# Recognition of an antibiotic biosynthesis monooxygenase by a nanobody

The target is an antibiotic biosynthesis monooxygenase from Flavobacteriaceae.

Target sequence: MNNNQQVMEWAPFTIKEDVSETELLEVSKALQTDFLQNLKGFVRRELLIEADRKYIDVVYWKNMDAARRAMDEAKKSPACFAYFSLMEEADNQQPNQGVFHYQIASSY

Starting nanobody, numbered sequentially along the chain: QVQLVESGGGLVQPGGSLRLSCAASGFTLSDFAMTWVRQAPGKGPEWIATIDEDGIIDYDDSTKGRFTISRDNAKNTLYLQMTSLKPEDTALYYCAKWSDDYYGGYILLTFYRGPGTQVTVSS

Structure prediction before any mutation:
């Protein structure tokens, strides 16, 4: 298996009760502009509404190496800190919460 | 429940020193990457330093040599020792917990922060 397959990042989250969707979208746009847009291997992104205060950030990366580099850079990014600070903390007693990365077998 | 509470901020003269504390509860601090971040009025957040699960430390260049991150695992507390403080160091300082948990086919990246402690460097 080569490393040229695209990767889908699946990141569900809940925003804090005092955060509006308007505020989320403003900070999400800053994340796109200041962090994601210029990362090597970024392909595209959608922010999905799942339910009240629940969203899913979906990011496509050129390959797994690009996704891993993005995670390392996120730890130093002011835009990422601002974005994550809007989220309720993950419950580490519930597996499968967080950022999932899947190799894409096919696109149609 | 995860809690982070910062303390030790205050008013200090230029050239002075402060030690900030971040008391953690609800988790074992040494199991996770921990970060200090600051935010000055009207500016975006600024990364200062990270200490990871293995004790590897990384610093932002702008404060390197003046600020030291450390932890006391017995007290479950993260520290930021600040020296040679300048007016541009005036900011709200907060600690953050990073979780990089691997669950077979995915990585969980999460971020928690405390409310912060104010540092003001002024004559």

All structures and binding outcomes here are computational predictions, not measurements.

## The CDR3 loop and neighboring CDR1

Trial 1 introduces p.Tyr106Leu in CDR3, replacing a ring that rests against target Phe100. Computed binding is essentially unchanged, and the starting design remains the baseline. The variant cannot be placed reliably on the target, so whether leucine takes over the ring's contact is unknown.

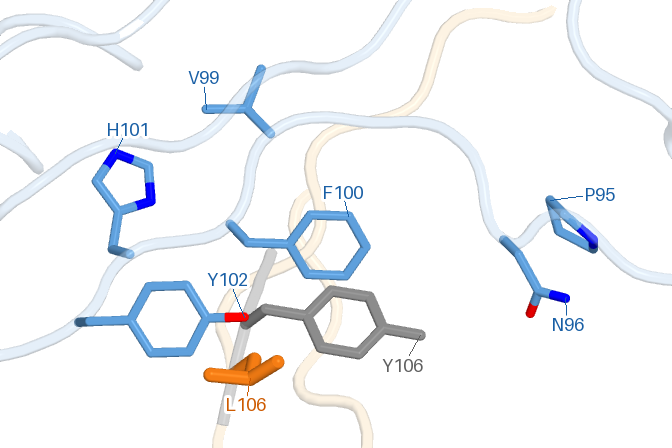
The site of p.Tyr106Leu, with the old side chain in gray, the new one in orange and target residues, including Phe100 and Tyr102, in blue. These views use one predicted model apiece and draw its polar contacts as dashes; some don't hold up in repeat predictions, and the text doesn't count them.

Trial 2 makes p.Ala33Thr in CDR1, where alanine has no consistent partner on the target. Predicted affinity is higher, and this variant becomes the baseline. Threonine reaches target Lys75, suggesting that a little extra bulk closes a gap beside the lysine.

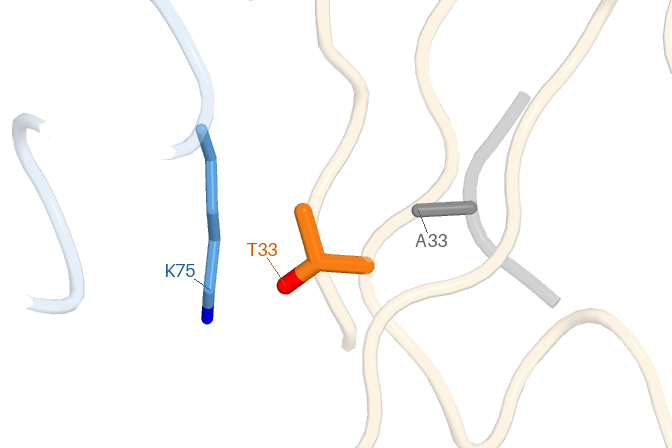
The mutation p.Ala33Thr beside target Lys75.

Trial 3, p.Thr33Tyr, enlarges the side chain that now meets target Lys75. The variant ranks far lower and has no dependable binding geometry. A space that suits threonine may be too tight for an aromatic ring.

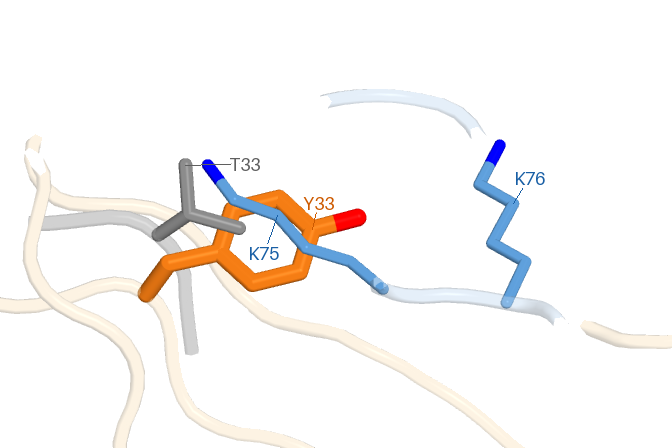
The mutation p.Thr33Tyr with target Lys75 and Lys76.

## The surface around target Met71 and Phe81

In trial 4, p.Leu109Glu replaces a CDR3 residue that lies against target Met71 and forms a main-chain hydrogen bond with target Val99. Computed binding goes down, so leucine stays. Glutamate keeps both interactions, and binder Asp100 even loses its unfavorable proximity to target Asp72. The contacts therefore do not explain the decline, though stripping water from a carboxylate beside methionine is a plausible cost.

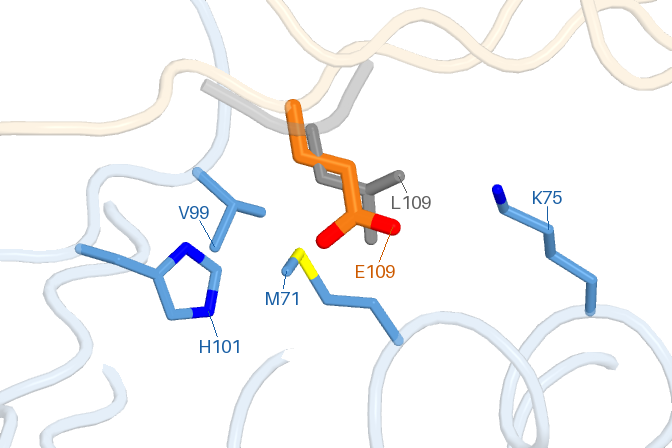
The mutation p.Leu109Glu near target Met71 and Val99.

Trial 5 combines p.Trp98Glu, p.Leu108Met and p.Phe111Met in CDR3. The tryptophan contacts target Lys75, Phe81 and Phe84, the leucine target Gly98 and Phe100, and the phenylalanine target Phe81. Predicted affinity is much lower, and the new contacts are uncertain. Withdrawing aromatic rings from an aromatic patch is a likely cause, but the individual effects cannot be separated.

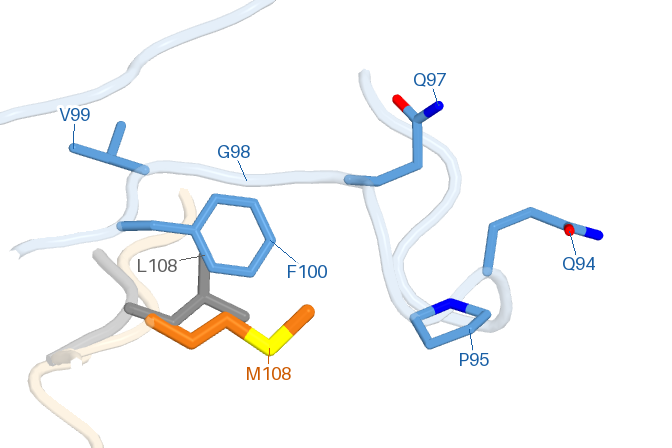
The mutation p.Leu108Met among target Pro95, Gly98 and Phe100.

Trial 6 joins p.Thr50Val in CDR2 to p.Ile107Leu and p.Leu109Ala in CDR3. The threonine grazes target Lys75 and Lys76. The isoleucine meets target Met64, Arg68 and Met71 and pairs its backbone with target His101, while the leucine engages target Met71 and Val99. This design ranks far below the baseline, with no well-defined complex. Shortening binder residue 109 may leave a cavity, and altered branching at 107 may disturb the backbone pairing.

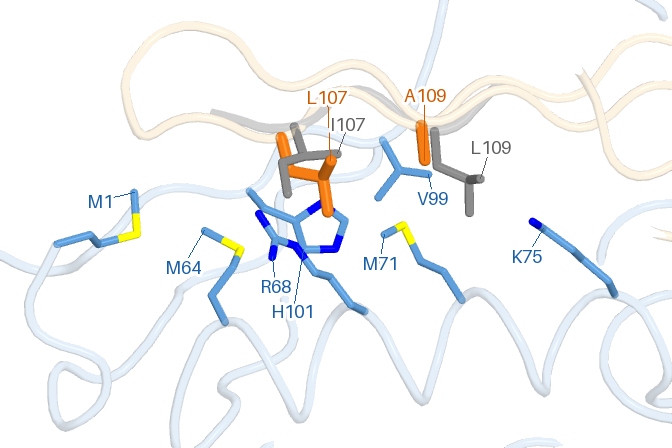
The mutations p.Ile107Leu and p.Leu109Ala with target Met64, Met71, Val99 and His101.

Trial 7 alters CDR3 through p.Asp100Pro, p.Tyr106Val and p.Ile107Val. The aspartate forms a salt bridge with target Lys75 despite lying near target Asp72. The tyrosine covers target Phe100 and Tyr102, and the isoleucine has the contacts just described. Computed binding goes down sharply, and no trustworthy placement emerges. Proline removes a charge and restricts the backbone, which could distort the loop, although either valine may contribute.

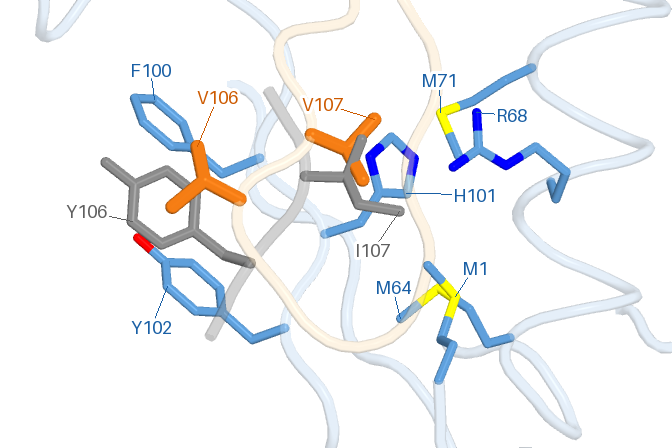
The mutations p.Ile107Val and p.Tyr106Val, overlaid on the earlier pose, near target Met71, Phe100 and Tyr102.

Trial 8, p.Thr35Gly, removes a CDR1 side chain that touches target Phe81. Predicted affinity is far lower, and the binder's position becomes uncertain. Glycine may both sacrifice packing and loosen the nanobody strand beneath the interface.

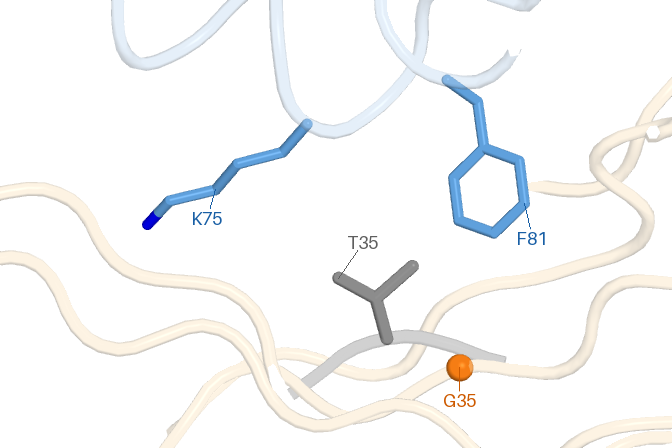
The mutation p.Thr35Gly with target Lys75 and Phe81.

Trial 9 brings together p.Trp98Asp, p.Tyr106Ile and p.Leu109Tyr. On the target, the tryptophan meets Lys75, Phe81 and Phe84, the tyrosine Phe100 and Tyr102, and the leucine Met71 and Val99. The combination ranks much lower and yields no reliable contacts. A short acid seems a poor substitute for the broad tryptophan ring, and its effect could mask those of the other mutations.

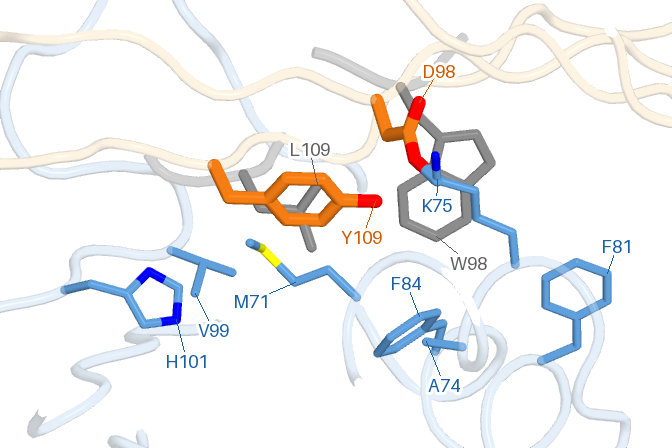
The mutations p.Leu109Tyr and p.Trp98Asp near target Met71, Lys75, Phe81 and Phe84.

Trial 10 comprises p.Thr33Trp, p.Trp98Gln and p.Gly105Tyr. The threonine and tryptophan share target Lys75, the latter also reaching target Phe81 and Phe84, while the CDR3 glycine skims target His101, Tyr102 and Gln103. Computed binding falls steeply, leaving p.Ala33Thr as the baseline's only mutation. With no credible complex to inspect, crowding at binder position 33 and lost aromatic surface at 98 are only possible explanations.

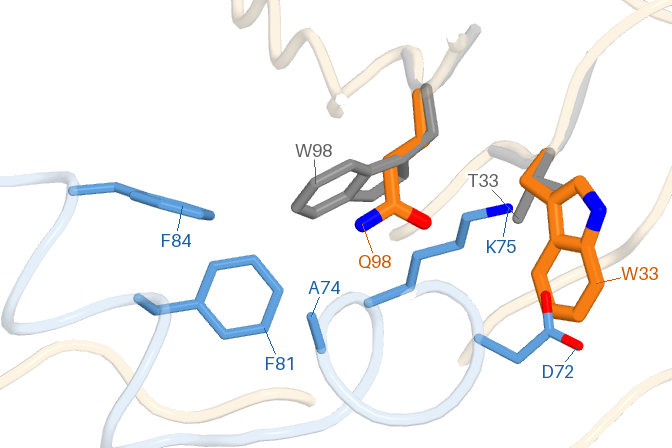
The mutations p.Trp98Gln and p.Thr33Trp, overlaid on the earlier pose, beside target Lys75, Phe81 and Phe84.

## CDR3 along the target's loop and strand

Trial 11 introduces p.Gly105Asp, p.Leu108Arg and p.Leu109Phe. The glycine lightly touches the target strand from His101 to Gln103. Binder Leu108 rests on target Gly98 and Phe100, and binder Leu109 engages target Met71 and Val99. Predicted affinity is much higher, and all three mutations enter the baseline.

Binder Arg108 hydrogen-bonds to the backbone of target Asp91, Asn92, Gln94 and Gln97 while lying against target Pro95 and Phe100. Its guanidinium group is well suited to gathering a loop's exposed carbonyls. Binder Phe109 keeps the main-chain bond and nestles among target Met71, Ala74, Lys75, Phe84 and Val99, whereas binder Asp105 makes only glancing contact. Nearby packing also adjusts, with target Phe81 trading binder Trp47 and Trp98 for Tyr94. The contacts point to arginine and phenylalanine as the likely contributors, though neither is tested alone.

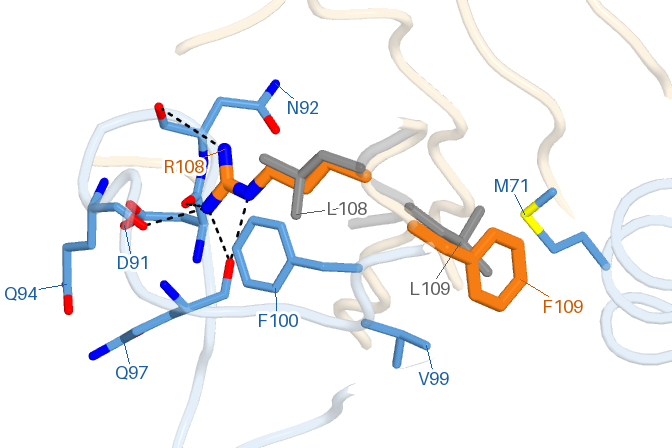
The mutations p.Leu109Phe and p.Leu108Arg with target Met71, Asp91, Asn92, Gln94 and Gln97.

## The target's helices and the interface rim

Trial 12 makes p.Trp98Glu alone, replacing a ring that now contacts target Ala74, Lys75 and Phe84. The variant ranks far below the new baseline and cannot be positioned with confidence. An acid apparently cannot replace this nonpolar packing, even with a lysine nearby. That reading fits the earlier combinations carrying glutamate, aspartate or glutamine here.

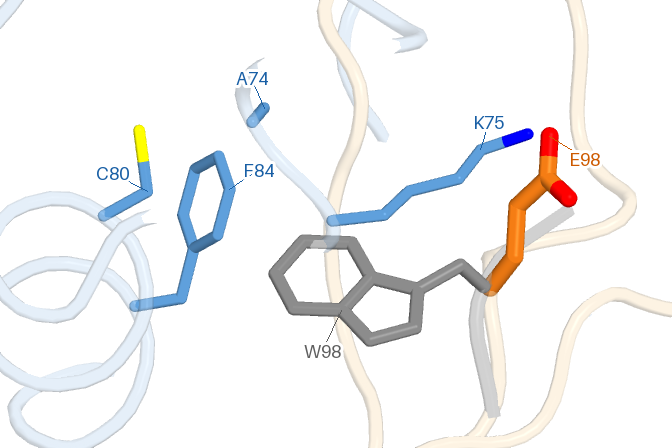
The mutation p.Trp98Glu, overlaid on the earlier pose, among target Ala74, Lys75 and Phe84.

Trial 13 combines p.Ile57Thr in CDR2 with p.Tyr102Trp and p.Tyr106His in CDR3. The isoleucine has no persistent target contact, binder Tyr102 brushes target Arg68, and binder Tyr106 covers target Phe100 and Tyr102. Computed binding holds level, and the baseline is retained. Tryptophan makes fuller contact with target Arg68, histidine keeps only target Tyr102, and threonine remains unengaged. The gain and loss may cancel, or both may matter little.

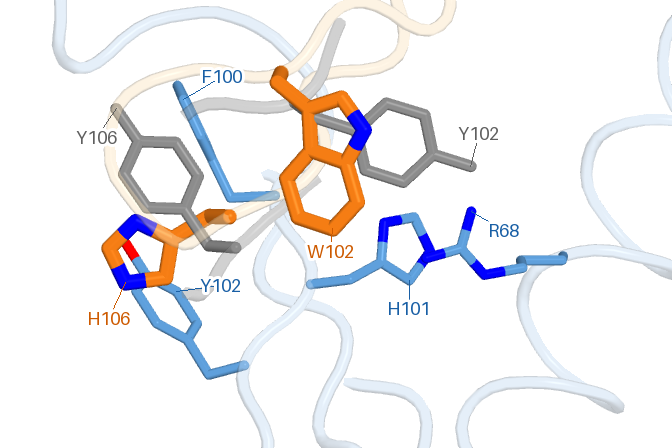
The mutations p.Tyr106His and p.Tyr102Trp near target Arg68, Phe100 and Tyr102.

Trial 14 applies p.Thr35Trp, p.Trp98Tyr and p.Tyr102Glu. In this baseline the threonine only grazes target Lys75, the tryptophan meets target Ala74, Lys75 and Phe84, and the tyrosine brushes target Arg68. Predicted affinity is about the same, so none is carried forward.

The binder shifts, and its Trp35 lies against target Lys75, Lys76, Ser77 and Phe81, hydrogen-bonding to the Lys75 backbone. Binder Tyr98 retains target Lys75 and Phe84, and binder Glu102 forms a salt bridge with target Arg68. These additions may merely offset contacts lost in the shift, including that of binder Thr33 with target Lys75.

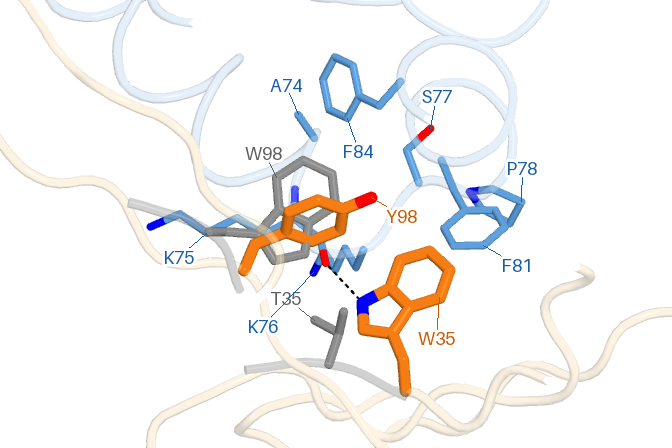
The mutations p.Trp98Tyr and p.Thr35Trp with target Lys75, Lys76, Phe81 and Phe84.

Trial 15, p.Ile107Val, trims a residue that touches target Met64 and Met71 and pairs with the backbone of target His101. The variant ranks alongside the baseline and is not adopted. Valine keeps target Met71 but pairs with target Val99, while binder Asp105 takes up the bond to target His101. The loop seems able to compensate by rearranging its backbone bonds.

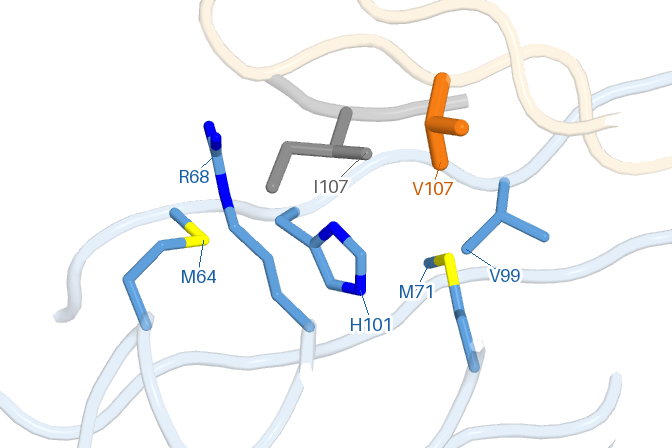
The mutation p.Ile107Val near target Met64, Met71, Val99 and His101.

Trial 16 combines p.Asp58Asn in CDR2 with p.Asp105Glu and p.Phe111Met in CDR3. Binder Asp58 forms a salt bridge with target Lys76, binder Asp105 skims target His101 and Gln103, and binder Phe111 sits against target Phe81 and Phe84. Computed binding goes down by a wide margin, and the baseline stands.

Asparagine loses the salt bridge, and glutamate stays peripheral. Methionine leaves the aromatic patch, although its backbone bonds to target Asn92, and binder Phe109 also loses target Phe84. Lost charge pairing and weakened aromatic packing are both plausible causes.

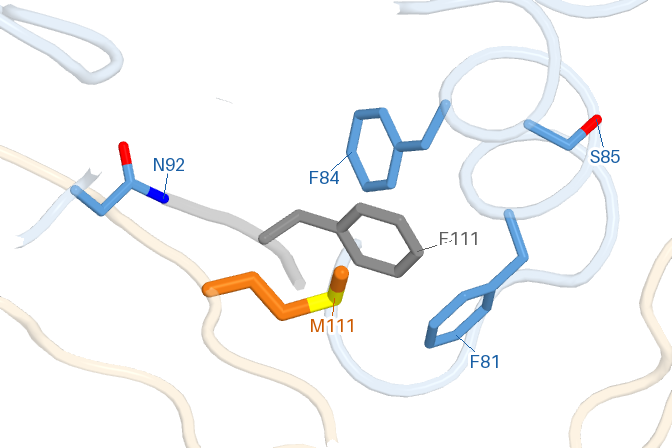
The mutation p.Phe111Met with target Phe81, Phe84, Ser85 and Asn92.

## The interface as a whole

The best design comes from trial 11 and carries p.Ala33Thr, p.Gly105Asp, p.Leu108Arg and p.Leu109Phe. Its predicted affinity is far higher than that of the starting nanobody, with moderate confidence in the modelled interface.

Final sequence: QVQLVESGGGLVQPGGSLRLSCAASGFTLSDFTMTWVRQAPGKGPEWIATIDEDGIIDYDDSTKGRFTISRDNAKNTLYLQMTSLKPEDTALYYCAKWSDDYYGDYIRFTFYRGPGTQVTVSS

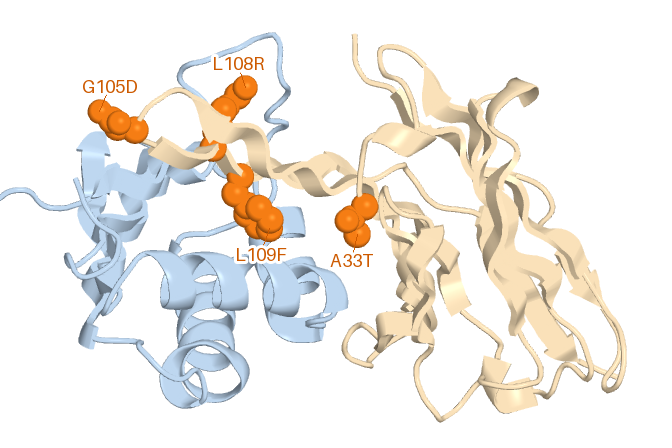
The whole final complex, with the target in pale blue, the binder in pale orange and side chains that differ from the start as orange spheres.

The predictions favor a binder whose CDR3 pairs with the target strand at Val99 and His101 while covering the adjoining helices with nonpolar side chains. Aromatic residues at binder positions 98, 109 and 111 gather around target Phe84, and either isoleucine or valine at 107 serves against target Met71. Around this core, the favored design has arginine at 108 to bond with the target loop's backbone, threonine at 33 against target Lys75, and aspartates at 58 and 100 facing target Lys76 and Lys75, respectively.

The predictions disfavor acids at binder positions 98 and 109, a bulky ring at 33 and glycine at 35. Positions 102 and 106 appear more permissive, and adding contacts does not by itself raise computed binding.